The target is 30S ribosomal protein S17 from a Thermoproteota archaeon. The site spans helices, a strand and nearby loops, mixing hydrophobic side chains with many basic ones.

Target sequence: MSSAERPKYEVKVIRLERAVRTRKEVKEKVKEMLGSSVVRKFSKDAVDCPVLGKRVSFVECYVCPNFIRRFKGVVHCRGEPISSSEE

The binder is a 123-residue nanobody that starts as: ELQLVESGGGLVQAGGSLTVSCAASGFSSNIEYIGWSRQAPGKERELVAMIMDDGELRYADTVEGRFTISRDNAKNTLYLQMNSLKPEDTAMYYCVALERYRRRGRSIFRKYWGQGTQVTVSG

Here is the predicted structure of the unmutated complex.
């Protein structure tokens, strides 16, 4: 059905012992969308982003245009080049 | 266009239970979640429960274990069952949905709100 888009990458969500740094503006945007309790629950989640070649917080991954869905601890990612920083 | 209409609010004693409903129409395939937000007097809105597009249920810490969100797809109705109610749960309860769609390689988010239904917990 809808959102049947096939991901280029399936990236495991990694649970860390400490909260992962997230840009303030992104954190506030996701808090508005998902609520502060949900943001807090995911604050220690990260992914090793195959497009950027580095670890990023799940919260930052969620707002990325490549984000398709999170399913059973795995992020489905379109894997397209990231055209810088714009929302 | 997605329309959300809440009902079922009222006055209830502390420790009691109440279920509020949201009739939803005009769904699109781009709905990221549908859920419930509340606003207590003098406070900011708080997203308390949601059903994600994959069916996963999520709750705010303040209500987890006491509130249960559910959906009846045949009736296009969302429910919030509230148990063990406290005076602090007194608020206007809004049905809310988040639409997420992609346009020209960008993620666009749009939030839809109902008019709200009042829940008052006394004692």
């Amino acid at each position: 059905m809808s959102s049947a888009e096939r991901p280029k990458y399936e990236v495991k969500v990694i649970r860390l012992e400490r909260a992962v740094r997230t840009r303030k503006e992104v954190k506030e945007k996701v808090k508005e969308m998902l609520g502060s309790s949900v943001v807090r629950k995911f604050s220690k989640d990260a992914v090793d982003c195959p497009v950027l070649g580095k670890r990023v917080s799940f919260v930052e991954c969620y707002v990325c245009p490549n984000f398709i869905r999170r399913f059973k601890g795995v992020v489905h990612c379109r894997g397209e080049p990231i055209s810088s920083s714009e929302e | 266009e997605l329309q959300l209409v809440e009902s079922g609010g009222g006055l209830v004693q502390a420790g009691g239970s109440l279920t509020v409903s949201c009739a939803a129409s005009g769904f699109s395939s781009n709905i990221e979640y549908i859920g419930w937000s509340r606003q207590a007097p003098g406070k900011e809105r708080e997203l308390v429960a949601m059903i994600m597009d994959d069916g996963e249920l999520r709750y705010a810490d303040t209500v987890e274990g006491r509130f249960t969100i559910s959906r009846d797809n045949a009736k296009n109705t969302l429910y919030l069952q509230m148990n063990s109610l406290k005076p602090e749960d007194t608020a206007m309860y809004y049905c809310v949905a988040l639409e997420r769609y992609r346009r020209r390689g960008r993620s666009i988010f749009r939030k839809y709100w109902g008019q709200g239904t009042q829940v008052t917990v006394s004692g």

All structures and effects on binding described here are computed predictions, not measurements. Numbering runs sequentially along each chain and follows no antibody scheme. Each variant is made from, and compared with, the best design so far, called the template.

Is the Leu98→Ile variant predicted to be a stronger binder than the template?

Result: No, far weaker. In CDR3, Leu98 rests against target Met33, whereas the isoleucine variant has no reliably modelled binding position. Both side chains are hydrophobic and equal in size, so branching closer to the backbone may be what fits poorly. Leu98 stays.

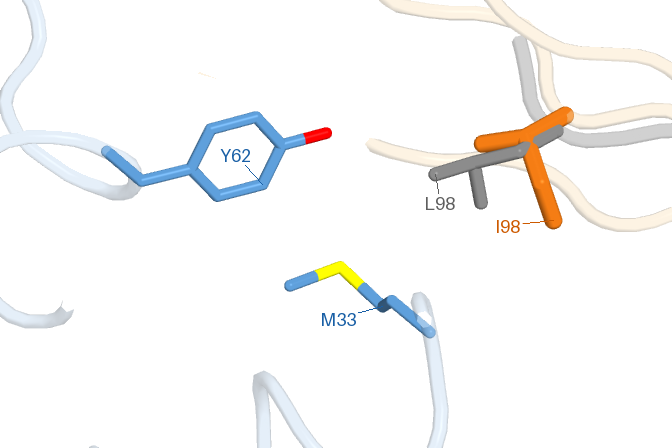
Leu98→Ile is overlaid on the template's pose, with the old side chain gray, the new one orange, and target Met33 and Tyr62 blue. The close-ups each come from a single predicted structure, whose polar contacts are dashed; the text follows the consensus of the predictions, so the two can differ.

Is Met50→Trp a neutral replacement as far as binding goes?

Result: No, it is predicted to be detrimental. Met50 in CDR2 lies against target Leu34, and with tryptophan the binder cannot be placed with confidence. The rigid double ring probably needs more room than flexible methionine, which is kept.

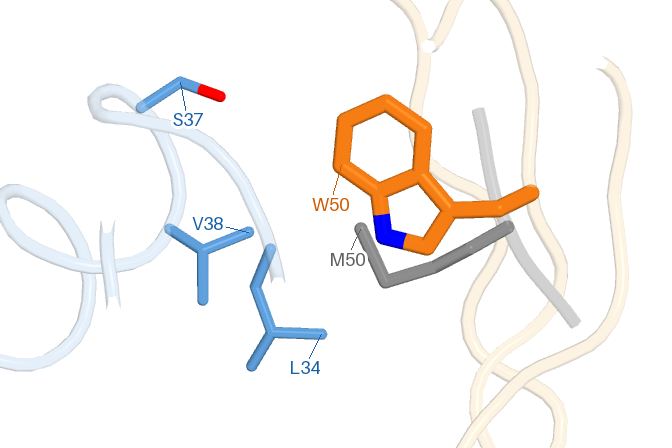
Met50→Trp is shown with target Leu34, Ser37 and Val38.

Would Arg58→Gly make the binder better?

Result: Probably not; predicted binding looks unchanged. Arg58 in CDR2 touches target Val38 and Phe42 but brings its positive charge near target Arg70. Glycine makes no lasting contact, so lost packing and relieved repulsion may cancel. The template is unaltered.

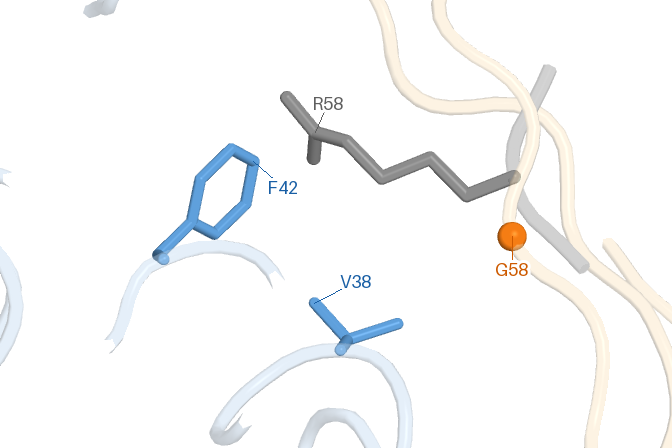
Arg58→Gly is shown with target Val38 and Phe42.

After Glu32→Asp, is the binder expected to bind the target more or less avidly?

Result: Far more avidly, it seems. Either acid at this CDR1 position hydrogen-bonds to target Tyr62 and packs against it. Binder Arg100 gains packing against the same tyrosine and loses a hydrogen bond to the backbone of target Cys64. The shorter acid may allow a closer fit around the ring, though the contacts do not fully explain so large a gain. This variant becomes the template.

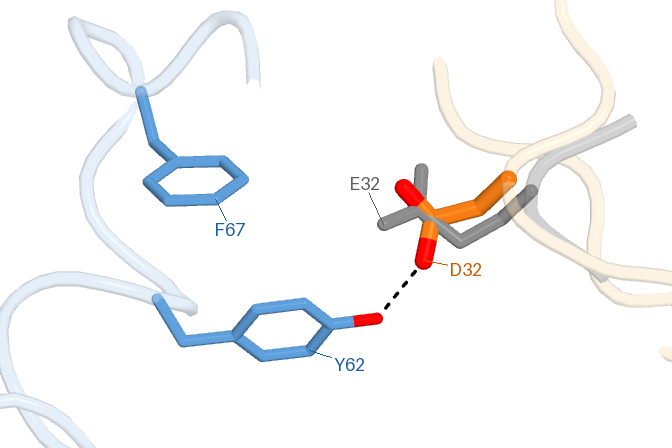
Glu32→Asp is shown with target Tyr62 and Phe67.

Is the Arg58→Gln variant a stronger binder than the template?

Result: Yes, it is modelled as stronger. In the template, Arg58 lies against target Phe42, near the like charge of target Arg70. Glutamine leans on target Val38 instead, and binder Asp54 gains a hydrogen bond to the backbone of target Lys72. Unlike glycine, glutamine plausibly removes the repulsion while still offering a surface for packing. Gln58 is carried forward.

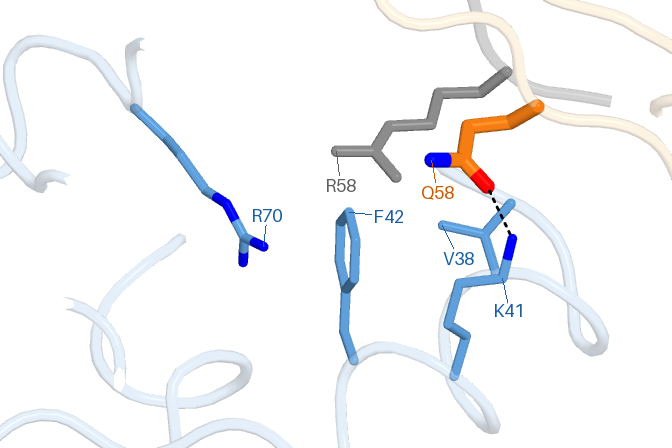
Arg58→Gln is shown with target Val38, Lys41, Phe42 and Arg70.

Is Arg100→Leu neutral for binding?

Result: No, it is predicted to be highly detrimental. Arg100 in CDR3 lies against target Tyr62 and Phe67 and hydrogen-bonds to that tyrosine's backbone. Leucine retains only the tyrosine packing, and the binder shifts. Binder Arg102 now reaches target Phe67, but binder Tyr33 and Asp54 part from target Met33 and Phe71, respectively, and binder Asp53 loses its salt bridge to target Arg69. Arginine's reach and hydrogen bonding appear to anchor the pose, and it stays.

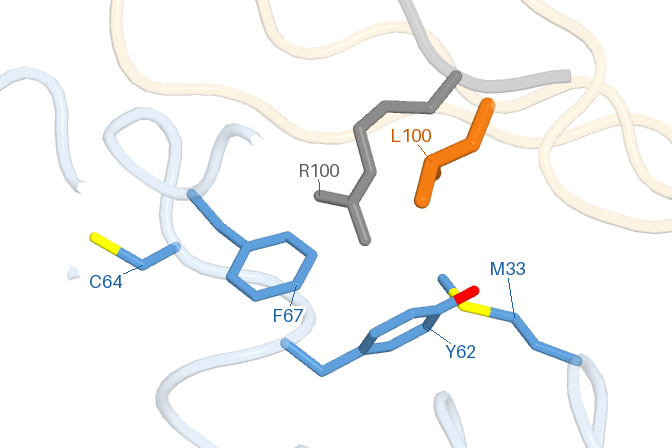
Arg100→Leu is shown with target Met33, Tyr62, Cys64 and Phe67.

Would Asp54→Glu improve the binder?

Result: Probably not; it looks worse in the prediction. Asp54 in CDR2 touches target Phe71 and hydrogen-bonds to the backbone of target Lys72. Glutamate keeps the ring contact but trades the hydrogen bond for packing and a salt bridge with target Arg69. Binder Asp61 also gains a salt bridge to target Lys41, while binder Gln58 and Phe109 lose contact with target Val38 and Val63, respectively. The added charge pairs apparently cannot offset a poorer fit, so the replacement is dropped.

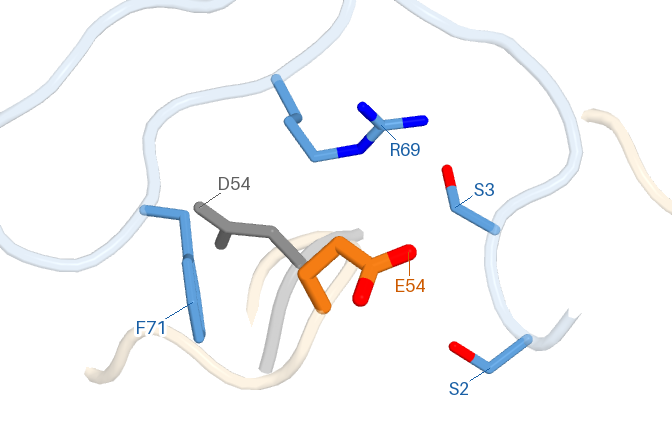
Asp54→Glu is shown with target Ser2, Ser3, Arg69 and Phe71, the template overlaid on the variant's pose.

After Gln58→Asp, does the modelled binder hold the target more or less avidly?

Result: Far less avidly, it seems. This CDR2 position exchanges packing against target Val38 for a salt bridge with target Lys41. Binder Tyr33 and Phe109 come away from target Met33 and Val63, respectively, and binder Asp61 loses a backbone hydrogen bond to target Ser37. A short, charged side chain probably suits this hydrophobic patch poorly, even with a lysine nearby. Gln58 remains.

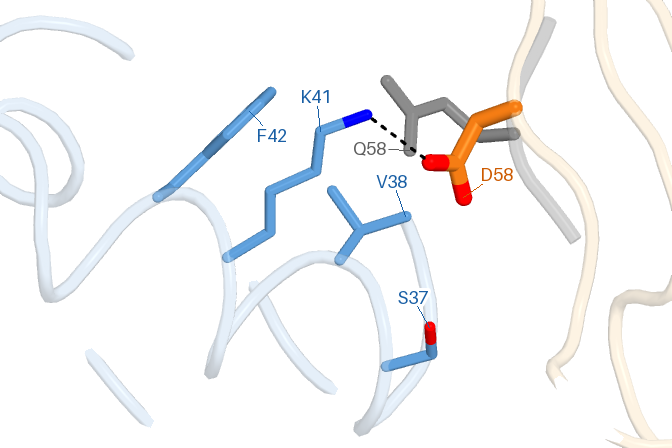
Gln58→Asp is shown with target Ser37, Val38, Lys41 and Phe42.

Is the Phe109→Ile variant expected to bind more strongly than the template?

Result: No, more weakly. Phe109 in CDR3 spans target Lys29, Met33 and Val63. Isoleucine reaches only the methionine, and binder Lys111 stops packing against that residue. The broad ring seems to cover a surface that a smaller, branched side chain cannot, and it is retained.

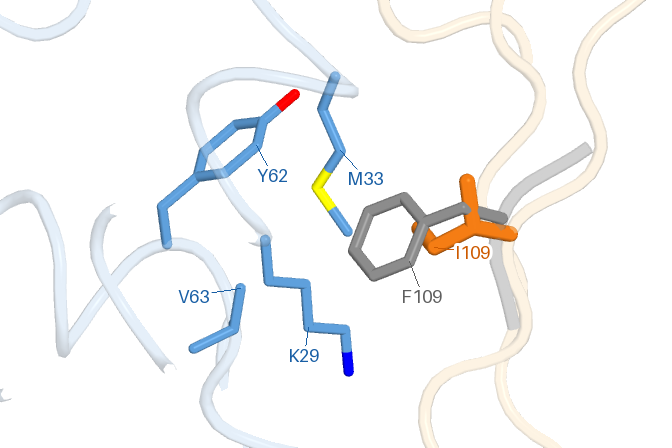
Phe109→Ile is shown with target Lys29, Met33, Tyr62 and Val63.

Is Asp54→Gly a neutral replacement as far as binding goes?

Result: No, it is predicted to be beneficial. This CDR2 position gives up its packing against target Phe71 and its hydrogen bond to target Lys72, and glycine only grazes target Arg69, Arg70 and Phe71. Its neighbours gain, however: binder Met52 settles against target Phe42, binder Asp53 packs against target Arg69, and binder Glu56 forms a salt bridge with target Arg70. Although binder Phe109 loses target Val63, glycine's small size and flexibility may let CDR2 seat better. Gly54 joins the template.

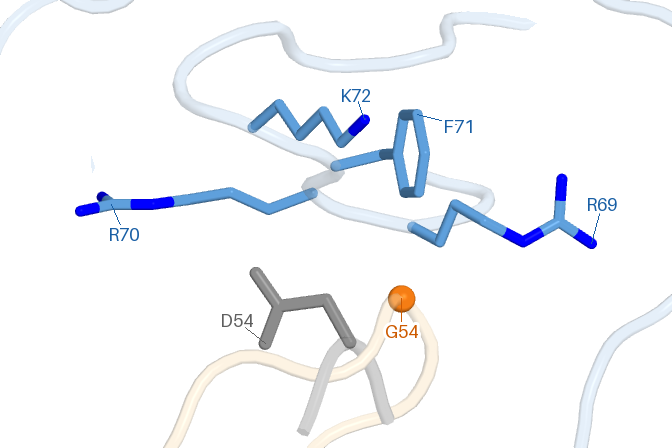
Asp54→Gly is shown with target Arg69, Arg70, Phe71 and Lys72.

Would Glu56→Lys make the binder better?

Result: Probably not; predicted binding looks far worse. Glu56 in CDR2 forms a salt bridge with target Arg70, and with lysine no dependable arrangement of the complex emerges. Reversing the charge likely turns attraction into repulsion beside this basic strand. Glu56 stays.

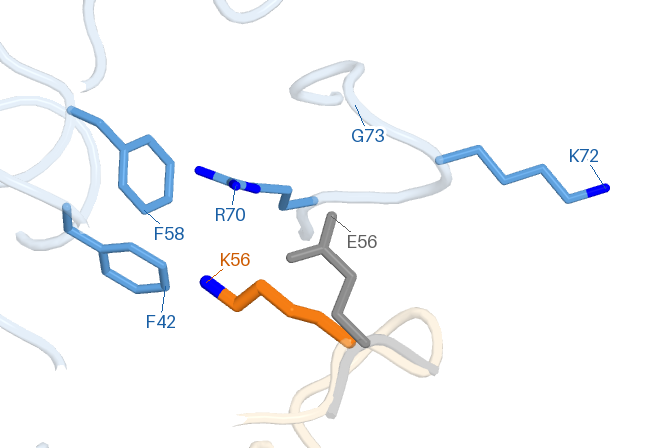
Glu56→Lys is overlaid on the template's pose, with target Phe42, Phe58, Arg70, Lys72 and Gly73.

After Ser107→Ala, does the binder bind more or less avidly?

Result: Apparently neither; computed binding looks unchanged. Ser107 in CDR3 only skims target Val63, Cys64 and Pro65. Alanine does likewise and also brushes target Lys29, suggesting that the hydroxyl contributes little. The template keeps serine.

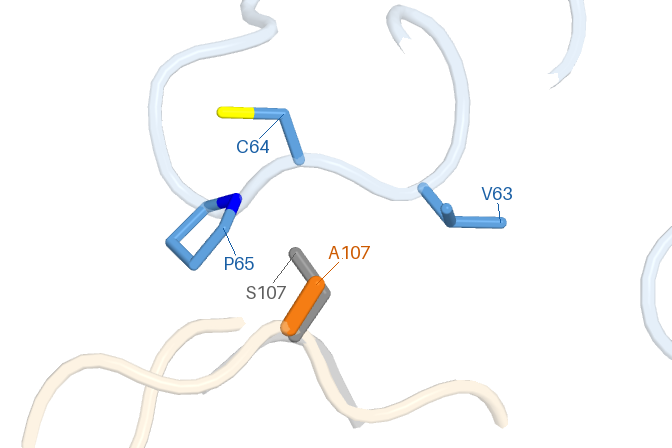
Ser107→Ala is shown with target Val63, Cys64 and Pro65.

Is the Ser29→Glu variant a stronger binder than the template?

Result: No, the two are predicted to be about equivalent. Ser29 in CDR1 makes glancing contact with target Ser2 and Ser3, and glutamate merely extends this to target Met1. The new charge seems to find no firm partner and is not adopted.

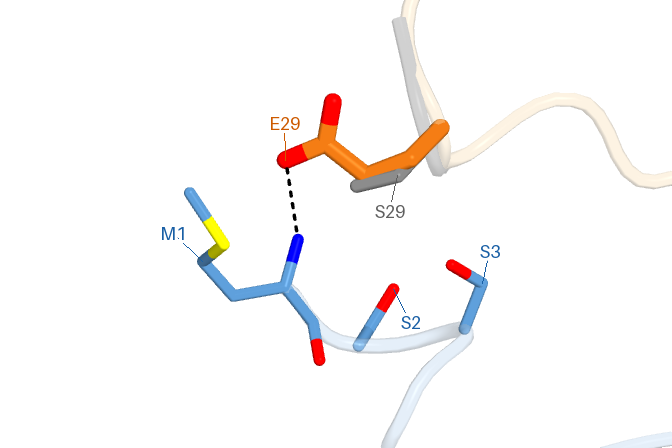
Ser29→Glu is shown with target Met1, Ser2 and Ser3.

Is Tyr59→His neutral for binding?

Result: Yes, neutral as modelled. Both residues at this CDR2 position hydrogen-bond to target Lys41 through their own backbone, which probably explains why exchanging the ring matters little. Tyr59 remains.

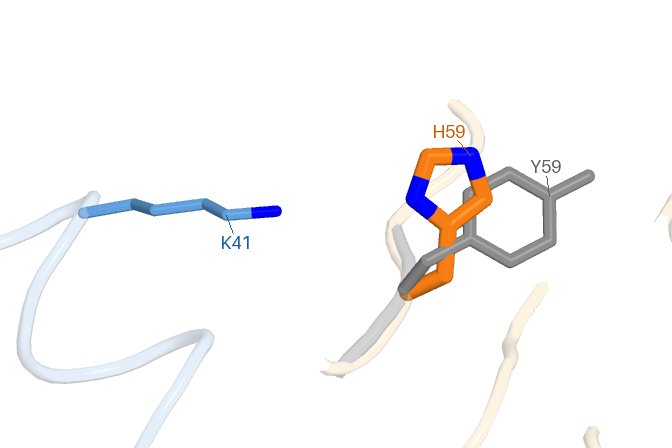
Tyr59→His is shown with target Lys41.

Would Phe27→Val improve the binder?

Result: Probably not; the prediction looks unchanged. Phe27 in CDR1 rests against target Met1, while valine has no consistent partner. A contact at the very end of the target chain may be too mobile to contribute much. The template keeps Phe27.

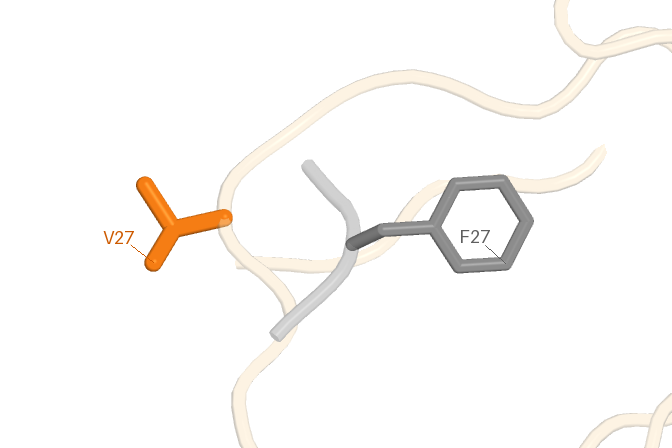
Phe27→Val is shown with the template overlaid on the variant's pose.

After Arg102→Tyr, is binding expected to be more or less avid?

Result: Apparently neither; it looks about the same. Arg102 in CDR3 lies against target Pro65 and the like-charged target Arg78, and forms a salt bridge with target Glu80. Tyrosine preserves the packing while shedding both the attraction and the repulsion, which may balance out. Arg102 stays.

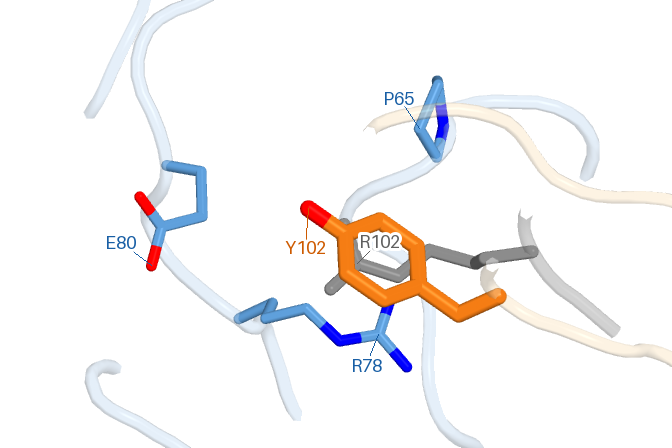
Arg102→Tyr is shown with target Pro65, Arg78 and Glu80.

The best design overall combines Glu32→Asp, Asp54→Gly and Arg58→Gln. It is predicted to bind far better than the starting nanobody, and its interface is modelled with confidence.

Final sequence: ELQLVESGGGLVQAGGSLTVSCAASGFSSNIDYIGWSRQAPGKERELVAMIMDGGELQYADTVEGRFTISRDNAKNTLYLQMNSLKPEDTAMYYCVALERYRRRGRSIFRKYWGQGTQVTVSG

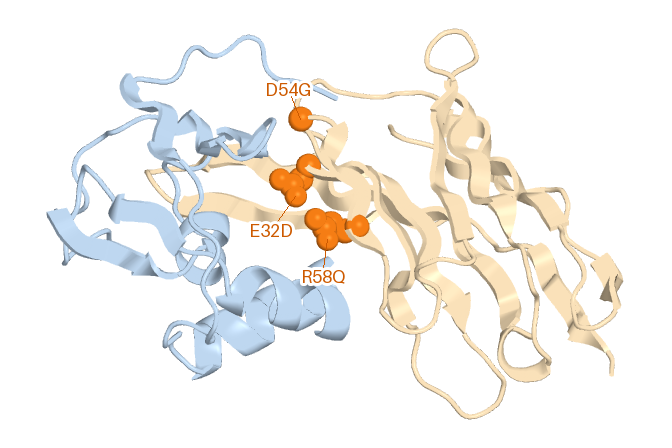
The final complex shows the target in pale blue and the binder in pale orange, with side chains that differ from the start as orange spheres.

Against this target, the predictions favor closely fitted hydrophobic side chains over target Met33 and Leu34: leucine at binder position 98, methionine at 50 and phenylalanine at 109. Around target Tyr62 they favor a short acid at binder position 32 and arginine at 100, which both packs and hydrogen-bonds. Along the target's basic strand they favor glycine at binder position 54 and an acid at 56 facing target Arg70, with uncharged glutamine at binder position 58 covering target Val38 and Phe42. Binder Tyr33, Asp53, Lys111 and the framework residues Leu47, Asp61 and Glu64 also contact the target, but their preferences are untested. Binder positions 27, 29, 59, 102 and 107 each tolerate the one replacement tried.

The predictions disfavor binders with isoleucine at 98 or 109, tryptophan's bulk at 50, leucine at 100 or a positive charge at 56. They also disfavor adding salt bridges at the expense of fit: binder Glu54 and Asp58 each form one with this basic target, yet each lowers predicted binding.